The target is a CheW-like domain-containing protein from an Oceanospirillaceae bacterium.

Target sequence: MSASEDDTVLLDYLSSLLLVPEAAPVPVLQPCLKVMLGHQALLLPLSELGGMQAVCGPLTKTSSNQWCLDPYSPLELFDLRAVLGLEACDYTDANWQGHRLKLKSGQQSVLVDQIIGPQKSSAGQVWHQFNGLGYTLVSA

Starting minibinder: SEKKIIRKLTKIVKRHIKKLQGKDAEILDVEFDEENQRYEFTYEVDGKIDKAYVLLDGNTAYLYIPQQIISEPFDPNQ

The two are predicted to dock like this:
């Protein structure tokens, strides 16, 4: 092993990797909507949302096993609970209340339990995606 | 200046509330929330008080008015 040059190149790579994660958390201030799914808070990018609607149970399913608000004009609704490993919600319960958030990118919507309000994101958050909707997990 | 930004945002917020509710809103208070990085507008329509929020990102203003999310082009430096 050529000790001097190979060690220097490897040390520079390792130092670059170690220093970049430590040197500066770059603040990423993205406008978001803070929402709740049970006890879990999320931030959703406002740029990906078009509107919202208060909804309550019971919801129904189409013959295609999709939740809908109106059987004559069904909408594709998504619930992130399964993706997040959260307890399933019984949307057929007439006492359930929540919100439909409309996606700008199409006819799809997402169901959430509560809307907390708009805020900007902070640096260092890990972003995920489901069906074209970005999200990050935050403290309530 | 922040007063100029608030004046411009006030016009935009009032315009969208009128479009959504069909009536002129009276802006009762405007405050910048440093923690959430948003402008908070307290307004009144027909005796009912509500809040709207505006978040700036580059050359876009995102308005959150209950039941609506609106993106509006906005240059804070002009």
């Amino acid at each position: 092993m050529s000790a001097s040059e190979d060690d220097t190149v490897l040390l520079d790579y390792l130092s670059s990797l170690l220093l970049v994660p430590e040197a500066a958390p770059v603040p990423v201030l993205q406008p978001c909507l803070k929402v709740m799914l049970g006890h879990q808070a999320l931030l959703l990018p406002l740029s990906e949302l078009g509107g919202m609607q208060a909804v309550c149970g019971p919801l129904t399913k189409t013959s295609s096993n999709q939740w809908c608000l109106d059987p004559y004009s069904p909408l594709e609704l998504f619930d992130l609970r399964a993706v997040l490993g959260l307890e399933a919600c019984d949307y057929t319960d007439a006492n359930w209340q929540g919100h439909r958030l409309k996606l700008k990118s199409g006819q799809q919507s997402v169901l959430v339990d509560q809307i907390i309000g708009p805020q900007k994101s902070s640096a260092g958050q890990v972003w995920h995606q489901f069906n074209g909707l970005g999200y990050t997990l935050v403290s309530a | 200046s922040e007063k100029k930004i608030i004046r411009k945002l006030t016009k935009i917020v009032k315009r969208h509330i009128k479009k959504l509710q069909g009536k002129d809103a009276e802006i009762l208070d405007v405050e910048f929330d440093e923690e959430n990085q948003r402008y908070e507008f307290t307004y009144e329509v027909d005796g009912k008080i509500d809040k709207a929020y505006v978040l700036l990102d580059g050359n876009t203003a995102y308005l959150y008015i209950p039941q609506q999310i609106i993106s509006e082009p906005f240059d804070p430096n002009q």

All structures and binding outcomes here are computed predictions, with no measurements behind them.

Problem: How does changing the binder's Ile69 to Leu and Ser71 to Glu look for binding?

Solution: Promising: predicted binding improves, making this the best design so far. The starting design has no reliable placement on the target. Now Leu69, on the binder's fifth strand, nestles against the target's hydrophobic Leu33, Leu46, Leu49 and Met52, while nearby Glu71 forms a salt bridge with target Lys104. Either substitution, or both, could be responsible.

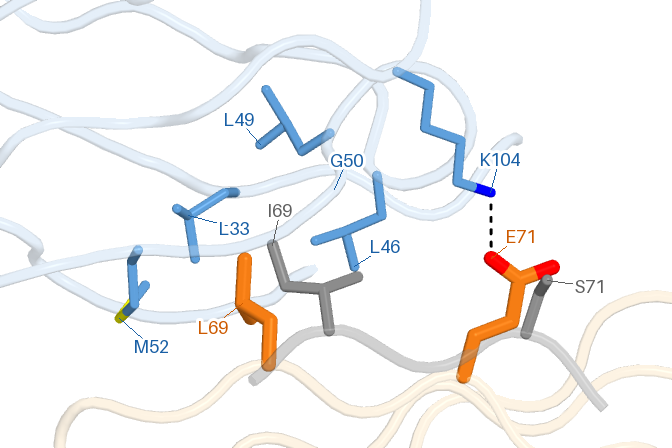
Ile69 to Leu and Ser71 to Glu near target Leu33, Leu46, Leu49, Met52 and Lys104, with old side chains gray, new ones orange and target residues blue. Only one of the repeated predictions is pictured each time, with dashes for its possible hydrogen bonds; the text goes by what most predictions agree on, which may be fewer bonds.

Problem: Would you expect Gln37 to Phe, Leu55 to Phe and Leu56 to Phe to loosen the binder's hold?

Solution: Yes, the predicted hold loosens greatly, so they are dropped. All three original residues meet target Lys120, Leu56 through a backbone hydrogen bond, and Leu55 also contacts target Pro31, Pro118 and Gln119. The variant has no dependable pose, perhaps because the rings crowd this region.

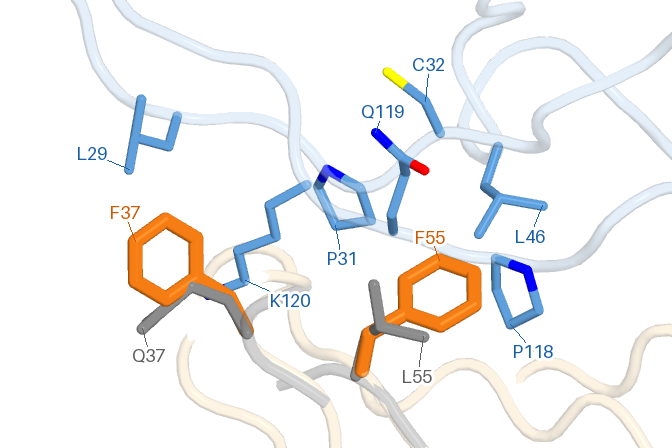
Leu55 to Phe and Gln37 to Phe, overlaid on the earlier pose near target Pro31, Pro118, Gln119 and Lys120.

Problem: In which direction do Tyr53 to Met and Leu55 to Met push binding?

Solution: Nowhere; predicted binding stays about level, and neither is kept. On the third strand, flexible Met55 preserves leucine's contacts, while Met53 keeps target Pro118 and adds Ile116. The binder's Asp57 gains a salt bridge to target Lys120, possibly offsetting the loss of Glu71's salt bridge and of the Asn36 and Gln37 contacts with Lys120.

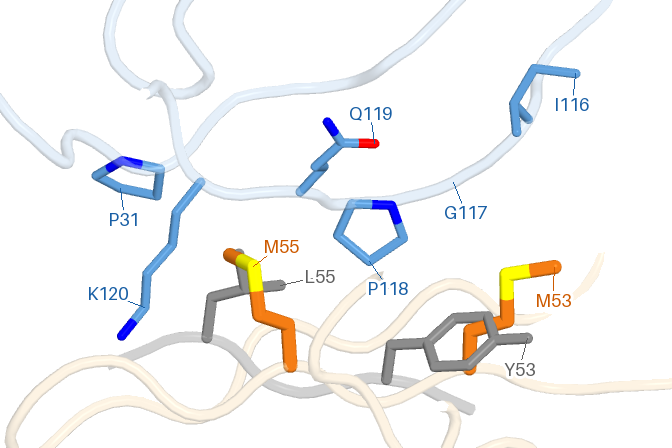
Leu55 to Met and Tyr53 to Met beside target Pro31, Ile116, Pro118 and Lys120.

Problem: Would the Gln67 to Ile variant bind weaker than the best design so far, or stronger?

Solution: Much weaker, by prediction, so Gln67 stays. This loop residue only grazes target Met52 and Ala54, yet isoleucine leaves the docking uncertain. Such light contacts do not explain the drop.

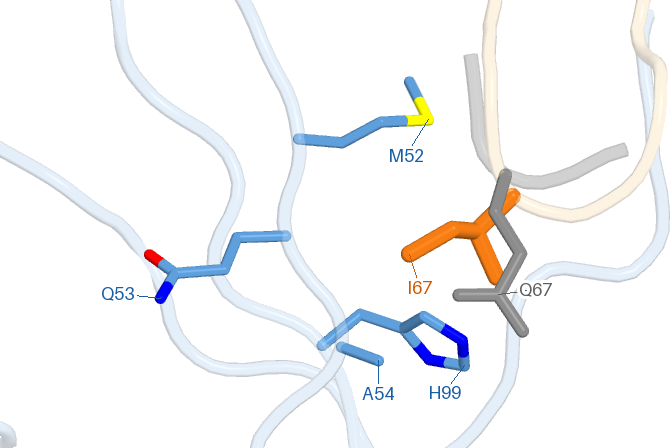
Gln67 to Ile near target Met52, Ala54 and His99.

Problem: Evaluate Arg38 to Ala with Glu71 to Val: better binder, worse binder, or equivalent?

Solution: A worse binder is predicted, and the pair is discarded. Arg38, on the second strand, hydrogen-bonds to the backbone of target Pro118, and Glu71 pairs with target Lys104. Neither nonpolar replacement can do the same job, which may be why no clear pose emerges.

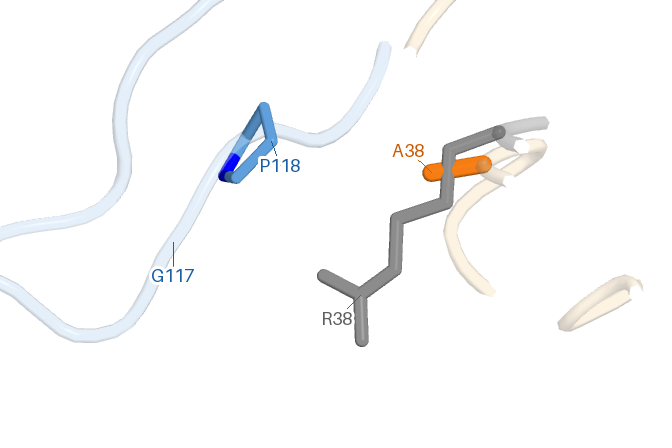
Arg38 to Ala beside target Gly117 and Pro118.

Problem: Only variants that improve binding fit the budget. Does Tyr62 to Phe with Glu71 to Asp qualify?

Solution: It doesn't; predicted binding goes down and the pose becomes unreliable. Tyr62, on the fourth strand, lies against target Pro31, Leu46 and Ser47. Phenylalanine lacks its hydroxyl, and aspartate has less reach toward target Lys104, so either could be the cause.

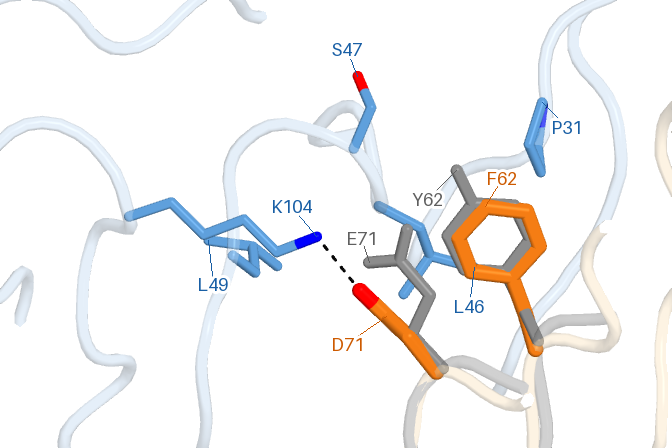
Tyr62 to Phe and Glu71 to Asp near target Pro31, Leu46, Ser47 and Lys104.

Problem: How does Gln67 to Val look for binding?

Solution: Very poor; predicted binding deteriorates sharply, and Gln67 stays. Its faint contact with target Met52 and Ala54 again gives way to uncertain docking. Valine and isoleucine are both nonpolar and branched near the backbone, features that may suit this loop badly.

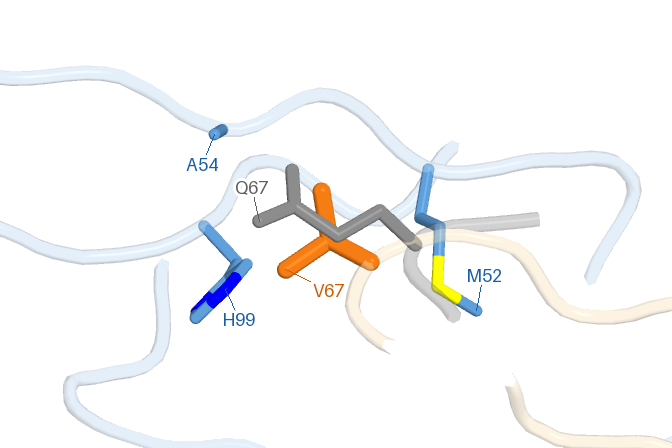
Gln67 to Val near target Met52, Ala54 and His99.

Problem: Would you expect Leu69 to Tyr and Glu71 to Gly to loosen the hold?

Solution: Yes, severely in the prediction, so both are rejected. No convincing pose remains. Tyrosine brings a large ring and a hydroxyl to the target's hydrophobic patch around Leu46, while glycine cannot pair with target Lys104. Both may contribute.

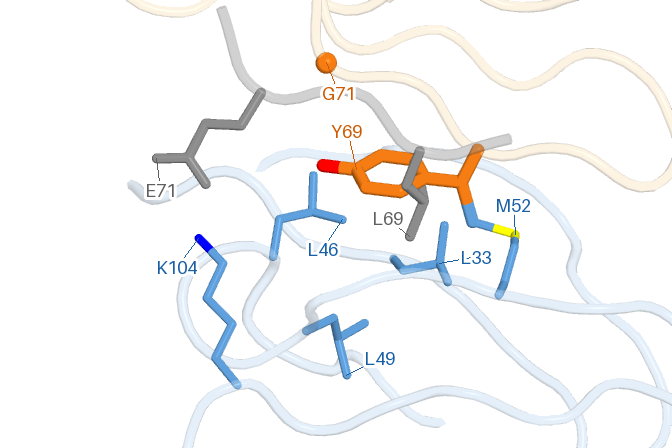
Leu69 to Tyr and Glu71 to Gly by target Leu33, Leu46, Leu49, Met52 and Lys104.

Problem: In which direction does Leu69 to Phe push binding?

Solution: Steeply downward, the prediction says, so Leu69 remains. Its fit against target Leu33, Leu46, Leu49 and Met52 is replaced by no settled pose. Since phenylalanine is also hydrophobic, this single substitution suggests that size and shape matter here.

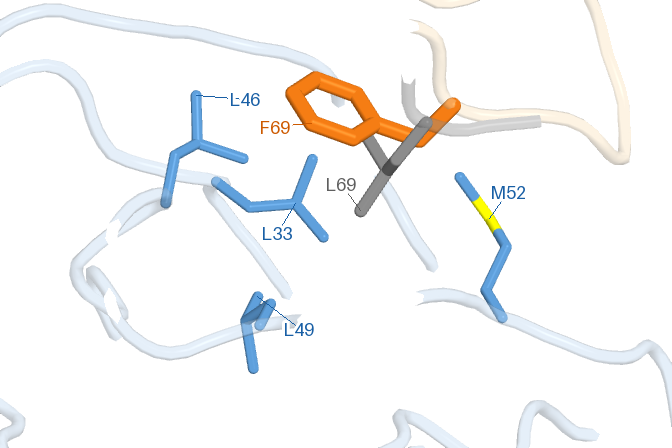
Leu69 to Phe by target Leu33, Leu46, Leu49 and Met52.

Problem: Would a variant with Lys4 to Arg and Glu31 to Lys bind weaker or stronger?

Solution: Stronger, by prediction, and it becomes the best design so far. Position 4 in the helix and position 31 in the first strand make no lasting target contact before or after, so contacts leave the gain unexplained.

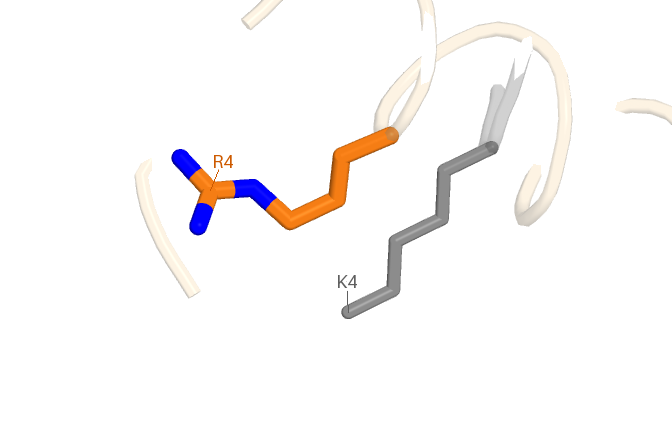
Lys4 to Arg, with no target residue close enough to draw.

Problem: Evaluate Glu2 to Asn: better, worse, or equivalent?

Solution: About equivalent in predicted binding, so it is not adopted. Neither side chain at this end of the helix steadily engages the target.

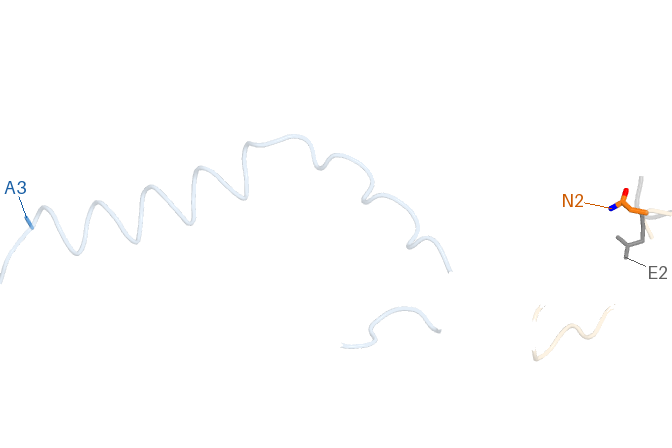
Glu2 to Asn near target Ala3.

Problem: On a budget reserved for improved binders, does Leu55 to Val qualify?

Solution: It qualifies; predicted binding goes up, and Val55 is carried forward. Valine retains leucine's contacts with target Pro31, Pro118, Gln119 and Lys120. Elsewhere, the binder's Gln67 gains a hydrogen bond to target His99, while Tyr62 loses target Ser47 and Tyr64 loses target Leu33. The smaller, strand-favoring side chain may let the binder seat differently.

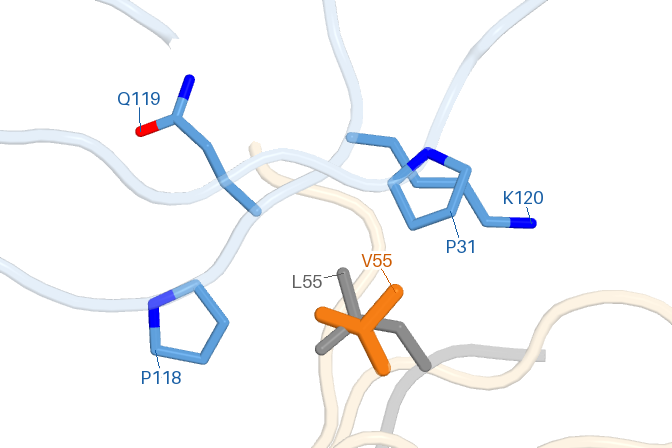
Leu55 to Val against target Pro31, Pro118, Gln119 and Lys120.

Problem: How do Lys19 to Glu, Glu40 to Asp and Thr60 to Ile look for binding?

Solution: Promising: predicted binding improves, and all three join the best design so far. They sit in the helix, second strand and fourth strand respectively, without consistent target contact in either version. The contacts offer no explanation.

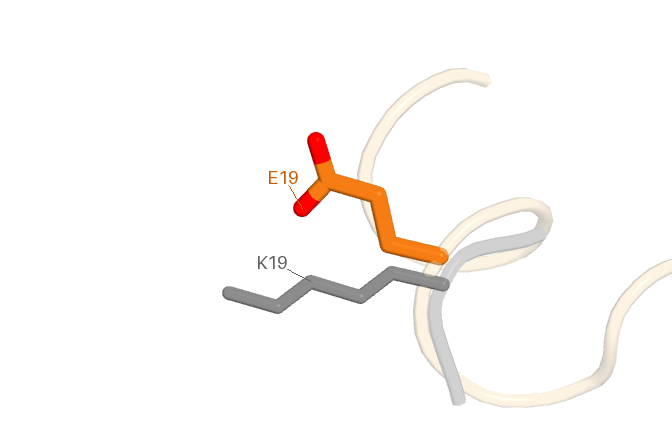
Lys19 to Glu, with no target residue close enough to draw.

Problem: Would you expect Leu69 to Phe to loosen the hold of this updated binder?

Solution: Yes, the predicted hold again loosens greatly, and leucine stays. Here Leu69 rests on target Leu46, Leu49 and Met52, whereas Phe69 yields no trustworthy placement. The apparent misfit persists despite the intervening gains.

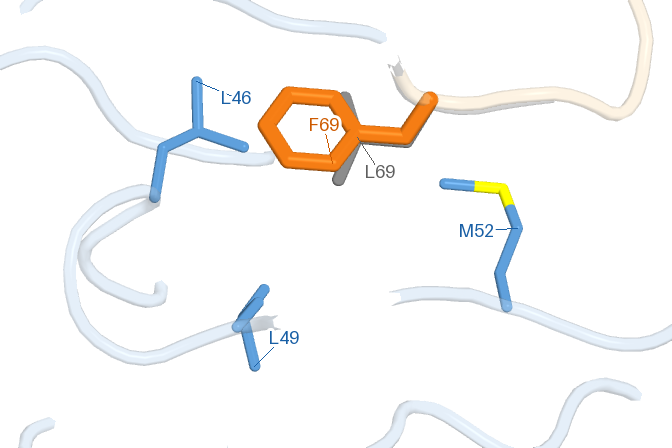
Leu69 to Phe by target Leu46, Leu49 and Met52.

Problem: In which direction do Gln21 to Lys and Asp57 to Gly push binding?

Solution: Upward in the prediction, and both are kept. Helix position 21 has no steady target contact either way. On the third strand, Asp57 presses against target Pro31, which glycine only brushes. Meanwhile the binder's Tyr64 gains target Gly117, and Leu69 regains target Leu33. Removing a charged side chain beside proline may ease packing, though its effect is not isolated.

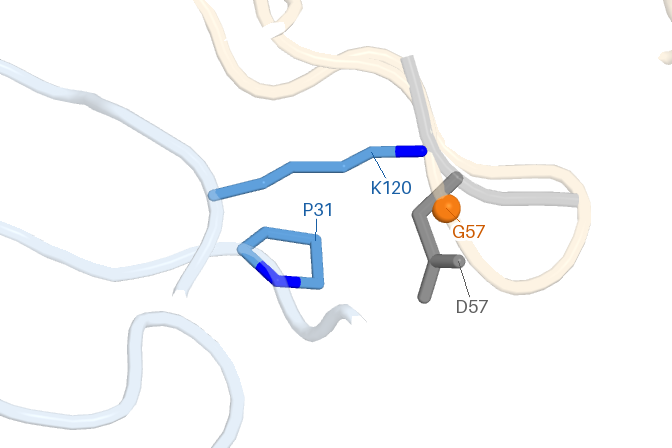
Asp57 to Gly near target Pro31 and Lys120.

Problem: Would a variant with Val55 to Leu and Tyr64 to Phe bind weaker or stronger?

Solution: Far weaker, by prediction, so it is set aside. Leu55 keeps valine's partners. On the fourth strand, Phe64 keeps target Met52, Ile115 and Pro118 but trades Gly117 for Leu33, which the binder's Leu69 loses. Undoing the valine gain probably contributes, and the missing hydroxyl may too.

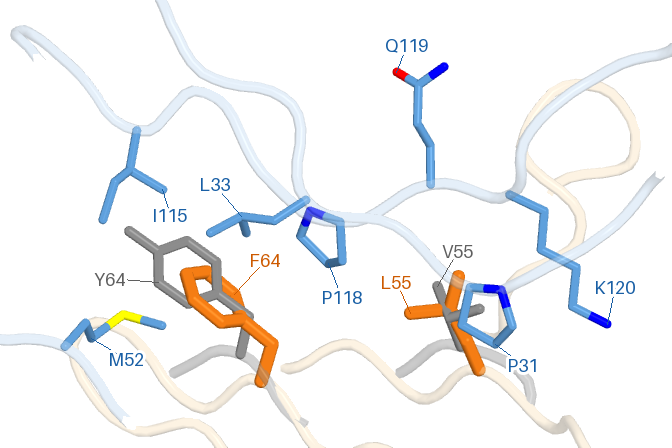
Val55 to Leu and Tyr64 to Phe near target Pro31, Leu33, Met52, Ile115 and Pro118.

Problem: Evaluate Gln68 to Phe: better, worse, or equivalent?

Solution: Roughly equivalent predicted binding, so Gln68 stays. Both side chains on the fifth strand merely skim target Met52, so the ring seems to find little to pack against.

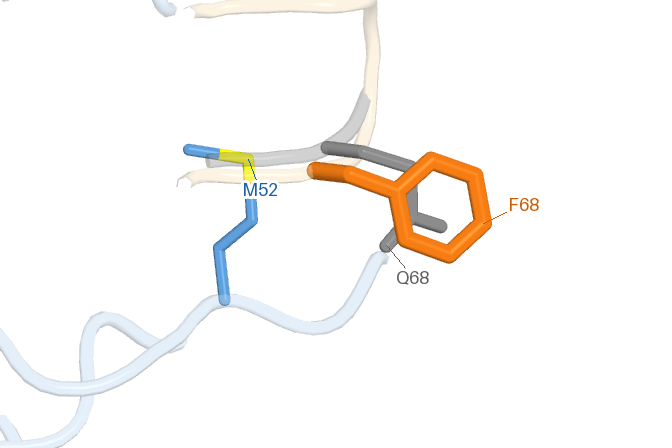
Gln68 to Phe near target Met52.

Problem: If only improvements are affordable, does Arg38 to Lys with Leu69 to Lys qualify?

Solution: It doesn't; predicted binding plunges, and no firm pose survives. Lys38 may not reproduce arginine's packing and hydrogen bond with target Pro118. Lys69 brings a charge to the hydrophobic patch that leucine covers, a plausible but unisolated cause.

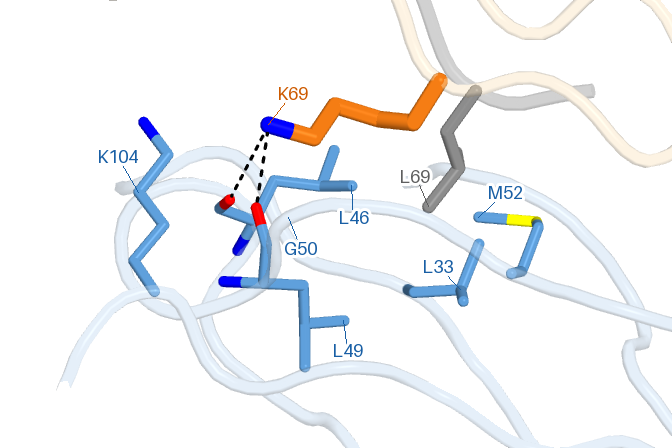
Leu69 to Lys by target Leu33, Leu46, Leu49, Met52 and Lys104.

Problem: How do Gln37 to Met, Arg38 to Glu and Leu69 to Ile look for binding?

Solution: Very poor; predicted binding falls sharply, the pose is uncertain, and none is kept. Gln37 normally meets target Lys120, glutamate cannot donate Arg38's hydrogen bond to target Pro118, and isoleucine branches differently from Leu69. The blame cannot be apportioned.

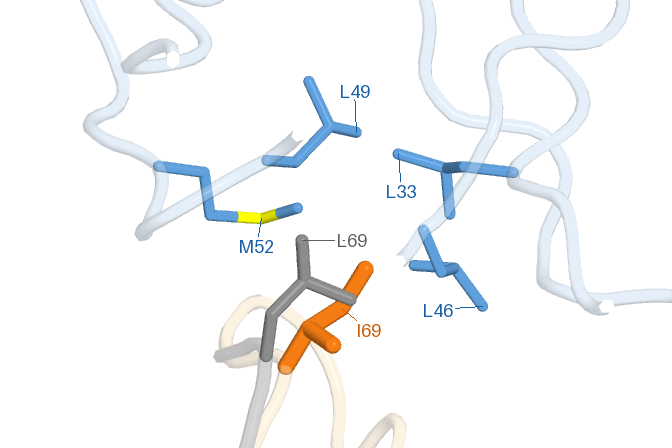
Leu69 to Ile, overlaid on the earlier pose by target Leu33, Leu46, Leu49 and Met52.

The best design overall comes from the step adding Lys21 and Gly57. It has a confidently modelled interface and far better predicted binding than the start.

Final sequence: SEKRIIRKLTKIVKRHIKELKGKDAEILDVKFDEENQRYDFTYEVDGKIDKAYVVLGGNIAYLYIPQQLIEEPFDPNQ

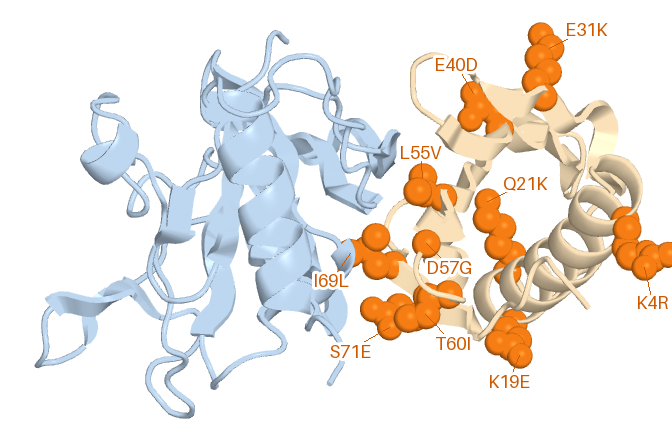
The final complex, with the target pale blue, the binder pale orange and side chains that differ from the start as orange spheres.

For the target's Leu33, Leu46, Leu49 and Met52 patch, the predictions favor leucine at binder position 69. Against target Pro31 and Pro118 to Lys120, they favor compact valine over leucine at 55. The binder's Tyr53, Tyr62 and Tyr64 supply aromatic packing around target Pro118, Pro31 and Met52.

Polar contacts complete the modelled interface: the binder's Asn36 and Leu56 make backbone hydrogen bonds with target Lys120, which Gln37 also touches, Arg38 bonds to target Pro118, Gln67 bonds to target His99, and Glu71 pairs with target Lys104. The predictions argue most clearly against phenylalanine at 69 and isoleucine or valine at 67. Replacing Arg38 or Glu71, or stripping the hydroxyl from Tyr62 or Tyr64, also looks unfavorable, though each was tried only alongside other substitutions.